# Fitting a helical minibinder to a Nudix hydrolase

A binder has to repay the cost of stripping water from the surface it covers. On this target, a Nudix hydrolase domain-containing protein from Bacillota, the site consists largely of loops that mix greasy, aromatic and charged side chains. The task is to bury the nonpolar parts without stranding polar groups.

Target: MMMPTHIVAVGGVIENECGEILLVKDRSGWVFPGGQVEAGENLMDALIREIKEESGMDTIVSHLIGVYSNTSTYPGHSGVAVVPTKVMMDFVCKPTGGELSTSDETTDSRWIAKDEVLQYIKAPAIRTRFQAYLDFNREVVYMEYITKPEFEIKLRRNI

Starting binder: MSLKRKLIELIENNPEKMTDEELHYALQMLYYAMDYMGDDGFPEYEKYAEIVEKIYEKRKKNQ

Here is the predicted structure of the unmutated complex.
């Protein structure tokens, strides 16, 4: 058995026709939906699955917002552990059906006015990724950051 | 039941019963979750990661 070296994850900014954004609330607070890509699963399929599981909404994927690399380190058994590099991709999505619901991991799901979303999202990395959505102008962002010991952007550029 | 919920239940109740594939995914899931908020918002996940890491090390030694 090999230790994982990389984690691939996806996130979705879901816009409805009223200009509202779907947020879900988990143990860590309000976030836009997303999660890990499973073995054998394409990125868009993983995102559609995670949005459905977390919020009850059916969606289609519209376009890529950004690609993110996170190389944070963590305390381990004998000191600082080398943990998997996280590679995340965020997409704009559109609702196609379903009804808002909760899951075994989310306690709330809401449509939030776009200009109010940053009042709900507390985690600095998630706020930064949502700001990249707000700033999107037909160029995908690439960003390198760490979240430990504290949030720090290492590189930002459009690609 | 989601894969994440299944793995949490295994970690809490019968961690030694995880397959090597489940153990691998559990480590990914836990490290992703702990990094998600950039804080100690998931102290239970830190405990779960230690359990899973110890099982990995035990199986590595027994190869």
């Amino acid at each position: 058995m090999m230790m994982p070296t990389h984690i691939v994850a996806v996130g979705g900014v879901i816009e409805n026709e009223c200009g509202e954004i779907l947020l879900v609330k988990d143990r860590s607070g309000w976030v836009f939906p997303g999660g890990q890509v499973e073995a054998g699963e394409n990125l868009m399929d993983a995102l559609i699955r995670e949005i459905k599981e977390e919020s009850g909404m059916d969606t289609i994927v519209s376009h890529l917002i950004g690609v993110y690399s996170n190389t944070s380190t963590y305390p381990g058994h004998s000191g600082v552990a080398v943990v998997p590099t996280k590679v995340m991709m965020d997409f704009v999505c559109k609702p196609t059906g379903g009804e808002l619901s909760t899951s075994d991991e989310t306690t709330d799901s809401r449509w939030i006015a776009k200009d109010e979303v940053l009042q709900y999202i507390k985690a600095p990395a998630i706020r930064t990724r949502f700001q990249a959505y707000l700033d999107f102008n037909r160029e995908v962002v690439y960003m390198e950051y760490i979240t430990k010991p504290e949030f720090e952007i290492k590189l930002r550029r459009n690609i | 039941m989601s894969l994440k919920r299944k793995l949490i239940e295994l970690i809490e109740n019968n961690p030694e019963k995880m397959t090597d594939e489940e153990l691998h995914y559990a480590l990914q899931m836990l490290y992703y979750a702990m990094d998600y908020m950039g804080d100690d918002g998931f102290p239970e996940y830190e405990k779960y990661a230690e359990i899973v890491e110890k099982i990995y090390e035990k199986r590595k030694k027994n190869q």

Nothing here is measured in a lab: the structures are predicted, and each outcome is computed from them. Every step swaps binder residues in the current lead, initially the starting binder, which has no reliable modelled placement on the target.

## The binder's helices and connecting loop

Problem: Step 1 makes R5N in helix 1 and D40Q in the loop before helix 3. Neither old residue has an established partner. Does removing their charges matter?

Solution: Predicted affinity holds steady. The placement stays uncertain, and the lead is unchanged.

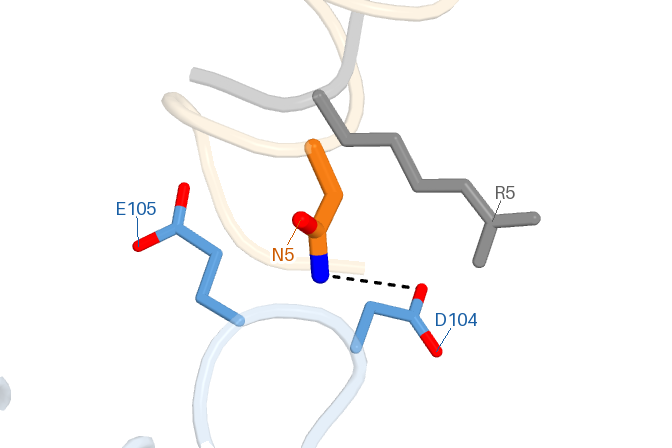
R5N near target Asp104 and Glu105, with the old side chain gray, the new one orange and target residues blue, as in all close-ups. Dashes in these pictures mark polar contacts in a single prediction; only those that persist from model to model count as bonds in the text.

Problem: What about L3M in helix 1, L23A in helix 2 and G38A in the loop, all without known contacts?

Solution: Predicted affinity stays level, so the lead stands. Ala23 rests against target Met1, while Met3 and Ala38 of the binder find no consistent partner.

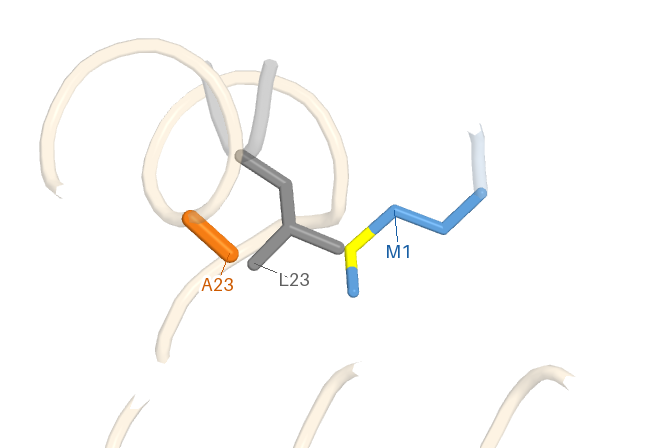
L23A beside target Met1.

Problem: Q28L in helix 2 joins M37L and G38E in the loop, again with no contacts to go on. What follows?

Solution: There is no real change in predicted affinity. The binder remains unplaced, and the swaps are dropped.

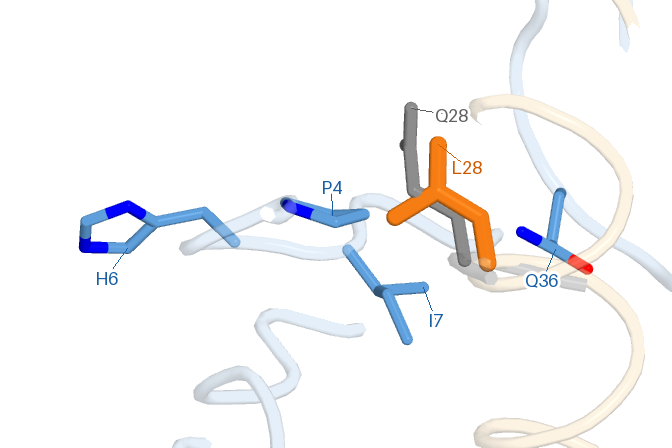
Q28L with target Pro4, His6, Ile7 and Gln36.

Problem: D39Y in the loop and E50N in helix 3 replace acids with no assigned partners. Do neutral side chains differ?

Solution: Not in predicted affinity. No dependable arrangement emerges, and the lead stays.

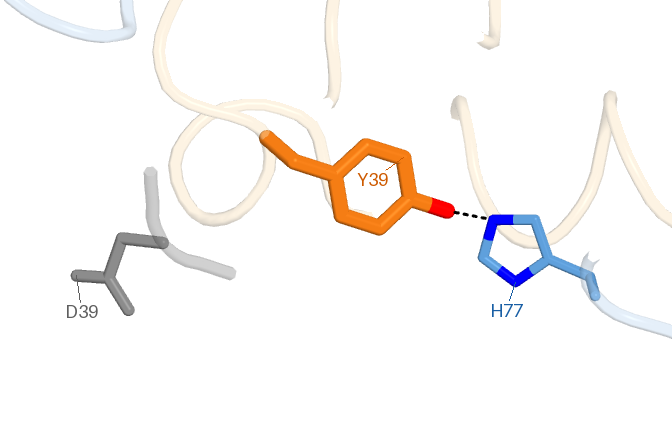
D39Y near target His77, with the old binder laid onto the new pose.

Problem: How do L27M and M34V in helix 2 fare with E44Y in helix 3, where contacts are likewise unknown?

Solution: Predicted affinity is flat and the docking still unresolved, so none is kept.

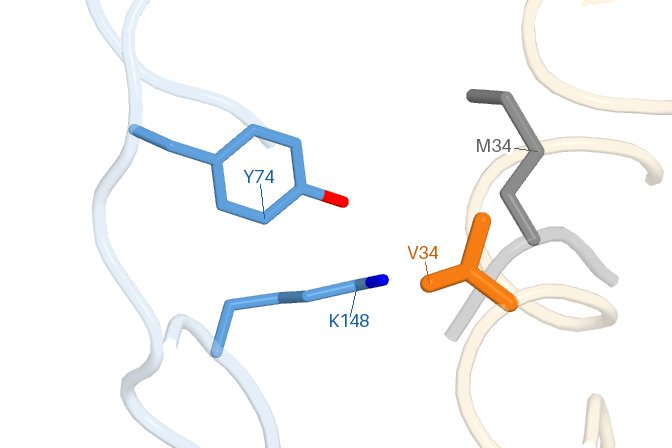
M34V with target Tyr74 and Lys148.

Problem: Y36F, M37L and G38D alter the end of helix 2 and its loop, still unplaced. What is the effect?

Solution: Predicted affinity again stays put, with no trustworthy placement. The starting binder remains the lead.

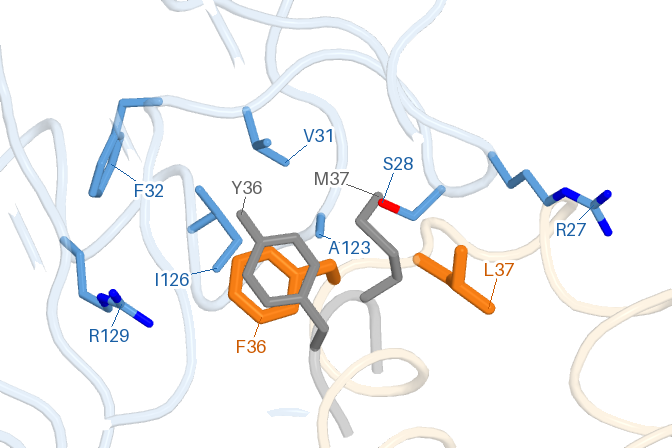
Y36F and M37L with target residues including Arg27, Ala123, Ile126 and Arg129.

Problem: E46L trades a helix 3 acid, with no known partner, for a hydrophobic side chain. What happens?

Solution: Predicted affinity rises, and this becomes the current lead. The binder now has a defined placement, although Leu46 only grazes target His77. So light a contact explains little; perhaps losing the charge makes this face cheaper to bury.

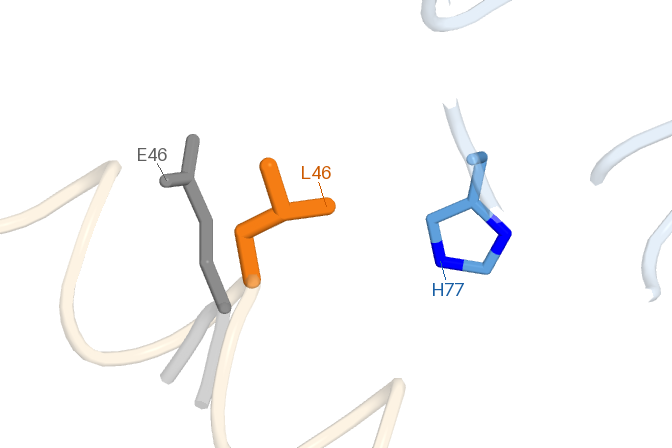
E46L near target His77.

## Around the target's N-terminus

Problem: Step 8 combines D20N, E50P and Y56W. Binder Asp20 touches target Met1, Glu50 brushes target Gly76, and Tyr56 lies along target Met1 to Met3, hydrogen-bonding to their backbone. How does the trio fare?

Solution: Predicted affinity falls, and the lead stands. Asn20 still touches Met1 and Pro50 meets target His77, but Trp56 keeps a backbone bond only to Met1. The lost bonds, or a proline disturbing helix 3, could be responsible.

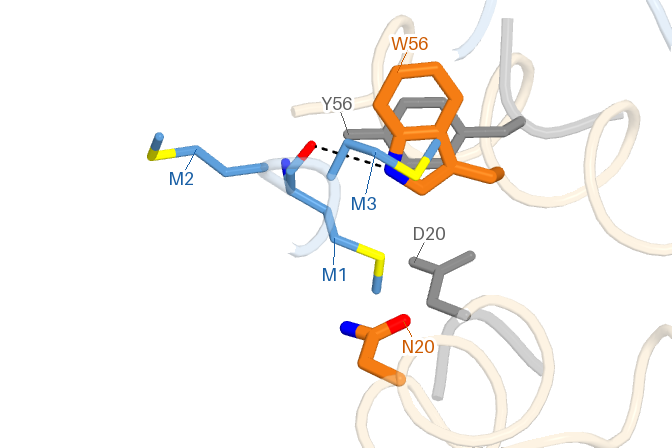
Y56W and D20N with target Met1, Met2 and Met3.

Problem: Binder Gln28 sits against target Pro4 and Ile7, and binder Glu53 hydrogen-bonds to target His77. What do Q28F and E53Y do?

Solution: Predicted affinity is about the same, so neither is kept. Phe28 has the same neighbours, while Tyr53 loses the bond but contacts His77 and target Val82. Gains and losses may cancel.

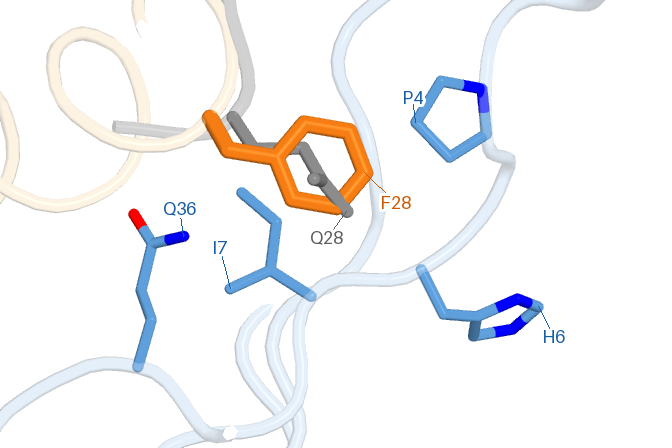
Q28F with target Pro4, His6, Ile7 and Gln36.

Problem: And Q28L alone, against the same Pro4 and Ile7?

Solution: The lead stays, as predicted affinity is unmoved. Leu28 keeps both contacts, but binder Leu27 leaves Pro4. Extra hydrophobicity here apparently offers no net benefit.

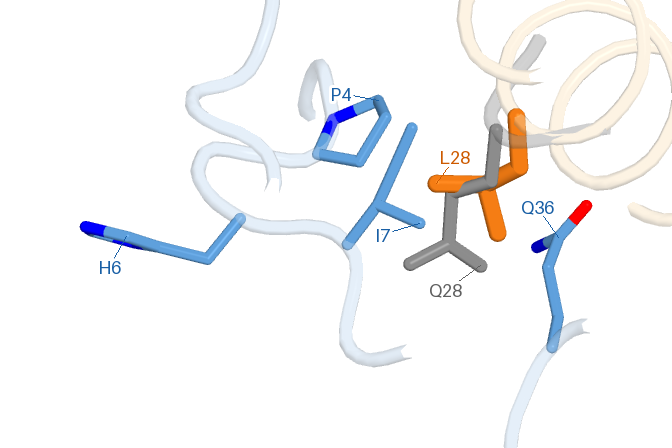
Q28L with target Pro4, His6, Ile7 and Gln36.

Problem: Next come H24I, M37L and A49S. In helix 2, His24 touches target Met1 and Pro4 and bonds to the Met2 backbone. Met37 contacts target Arg27, Ser28 and Lys148, while Ala49 in helix 3 has no regular partner. What results?

Solution: Predicted affinity rises sharply, and all three enter the lead. Ile24 nestles against target Met1 and Met3, and binder Tyr31 also reaches Met3. Leu37 leans on Arg27; Ser49 finds no partner. A hydrophobic cluster around the methionines is a plausible cause, though no swap is isolated.

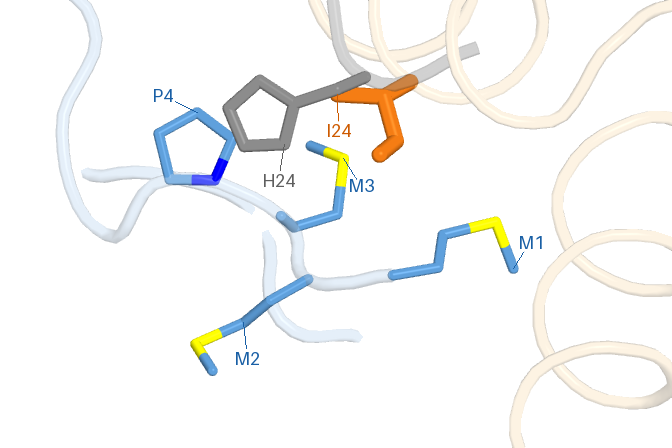
H24I with target Met1, Met2, Met3 and Pro4.

## Helix 2 and its neighbours

Problem: Binder Tyr31 lies among target Met3, Tyr74, Val83 and Pro84, and Leu46 skims target Tyr74 and Pro75. What comes of Y31L with L46Q?

Solution: A steep fall in predicted affinity leaves the lead in place. Leu31 picks up target His77 but loses Met3 and Val83, and Gln46 bonds to the Pro75 backbone. That bond seemingly cannot make up for the lost nonpolar packing.

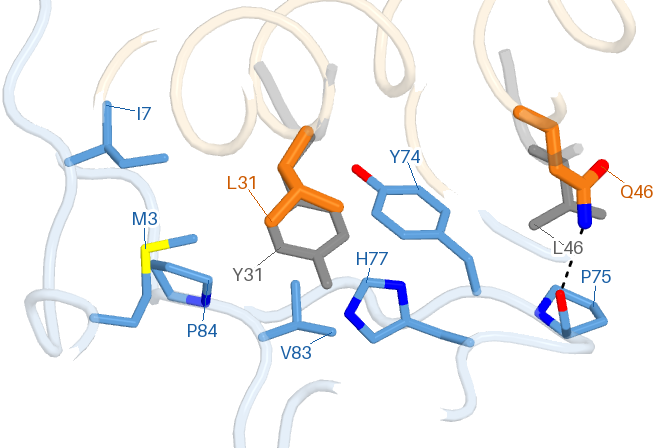
Y31L and L46Q with target residues including Met3, Tyr74, Pro75, Val83 and Pro84.

Problem: Binder Leu27 contacts target Met3, and Leu37 contacts target Arg27. How do L27I and L37Y compare?

Solution: Predicted affinity falls heavily, and both are discarded. Ile27 keeps Met3, but Tyr37 shifts to target Ser28, and binder Tyr31 loses its packing with Met3 and Tyr74. Either new shape might displace helix 2.

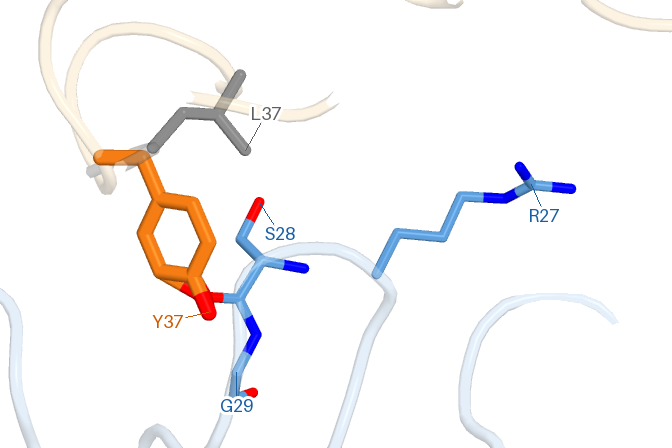
L37Y with target Arg27, Ser28 and Gly29.

Problem: What does Y31L do alone, among target Met3, Tyr74, Val83 and Pro84?

Solution: Predicted affinity falls, so Tyr31 stays. Leucine holds Tyr74 and Pro84 but misses Met3 and Val83, probably lacking the ring's reach. The fall is smaller than with L46Q, suggesting that Gln46 carries its own cost.

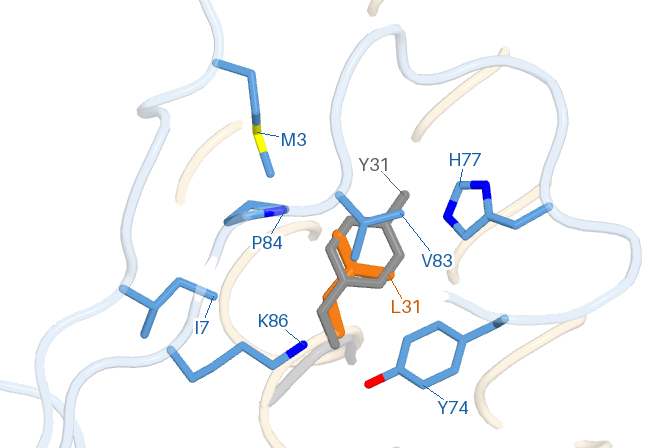
Y31L with target residues including Met3, Tyr74, Val83 and Pro84.

Problem: Consider L23K, Y31F and L37E. Leu23 just reaches target Met1, Tyr31 spans target Met3 to Pro84's neighbourhood, and Leu37 rests on target Arg27. What changes?

Solution: Predicted affinity falls a long way, and the lead is retained. The variant has no reliable placement, so contacts cannot separate the effects of two new charges and a missing hydroxyl.

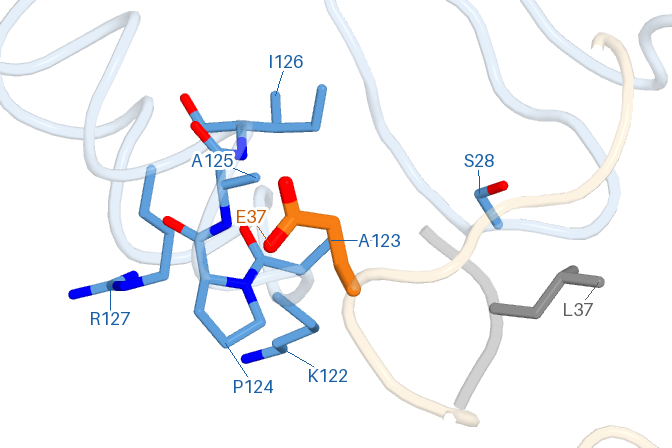
L37E near target Ser28 and Lys122 to Arg127, with the variant laid onto the earlier design's pose.

Problem: Binder Tyr36 covers target Ala123, Ala125 and Ile126 and bonds to target Arg129. The binder's terminal Gln63 bonds to the target's Met1 backbone. What follows from Y36N and Q63E?

Solution: Predicted affinity rises, and both join the lead. Asn36 retains Ala123 and Ile126, while Glu63 keeps its bond and adds packing with Met1. Binder Lys4 gains a salt bridge to target Glu105, and binder Tyr25 bonds to target Glu38. A smaller residue at 36 may let the binder settle, or the acid may suit the target's amino terminus.

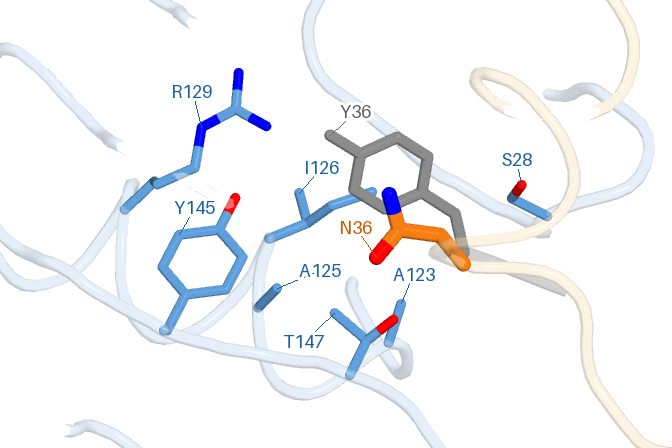
Y36N with target residues including Ala123, Ala125, Ile126 and Arg129.

Problem: Binder Gln28 still meets target Pro4 and Ile7. What does Q28L do in this lead?

Solution: Predicted affinity falls, and Gln28 stays. Leu28 adds target Pro84, but the Tyr25 bond to Glu38 disappears, as do binder Ser2's bonds to target Asp104. A swap that was neutral earlier may now disturb polar contacts elsewhere.

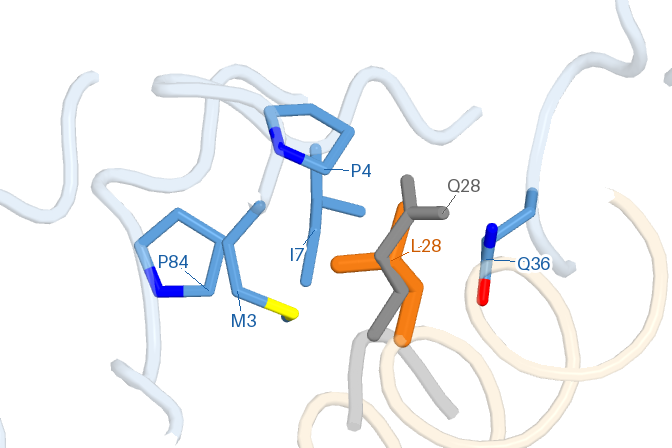
Q28L with target Met3, Pro4, Ile7, Gln36 and Pro84.

Problem: Binder Leu37 contacts target Arg27 and Lys148, Leu46 touches target Pro75, and Lys54 touches target His77. How do L37N, L46F and K54R fare?

Solution: The fall in predicted affinity is large, and the lead holds. Asn37 bonds to target Ser28 instead, Phe46 moves to His77, and Arg54 has no lasting partner. Binder Tyr31 also loses target Met3. The interface seems to shift, with no single swap clearly responsible.

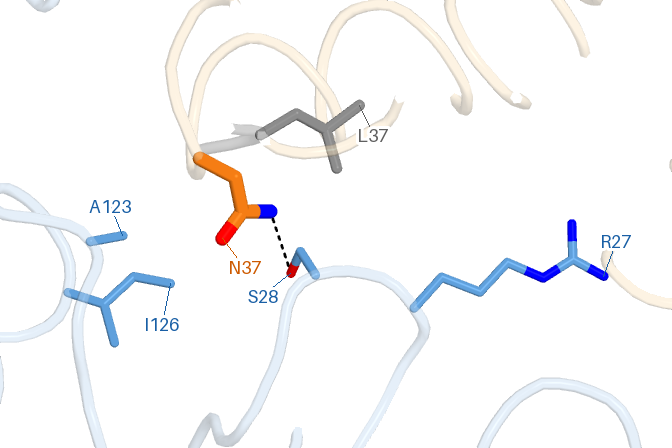
L37N with target Arg27, Ser28, Ala123 and Ile126.

## What this target wants

The best design carries H24I, Y36N, M37L, E46L, A49S and Q63E. Its modelled interface is confident, and its predicted affinity is far above the start's.

Final binder: MSLKRKLIELIENNPEKMTDEELIYALQMLYYAMDNLGDDGFPEYLKYSEIVEKIYEKRKKNE

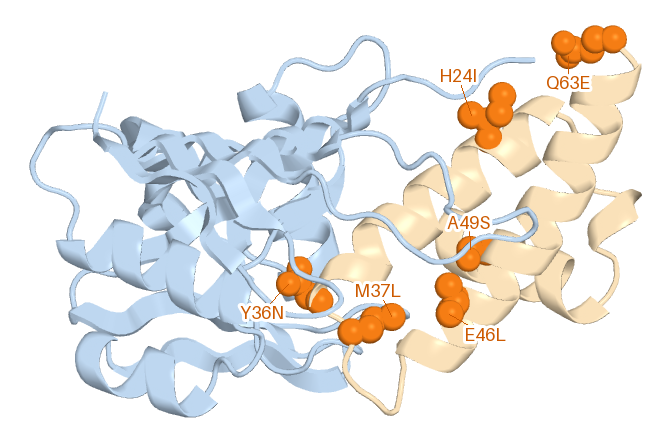
The final complex, with the target pale blue, the binder pale orange and side chains that differ from the start as orange spheres.

The predictions favor nonpolar cover for the target's N-terminal methionines, supplied by binder Ile24, Leu27 and Tyr56. They also favor Tyr31, whose ring links target Met3 with Tyr74, Val83 and Pro84. Single swaps support tyrosine over leucine at 31, leucine over glutamate at 46, and, in the final design, glutamine over leucine at 28. Ile24, Leu37, Asn36 and Glu63 have support only in combinations.

Polar contacts complete the modelled interface. Binder Ser2 and Lys4 engage target Asp104 and Glu105, while binder Asp35 and Glu44 form salt bridges with target Lys86 and Arg27, respectively.

The predictions discourage shrinking Tyr31 to leucine or assuming that more hydrophobic contact always helps. Replacing Leu37 with tyrosine, glutamate or asparagine also looks risky, although each of those large falls involves other swaps.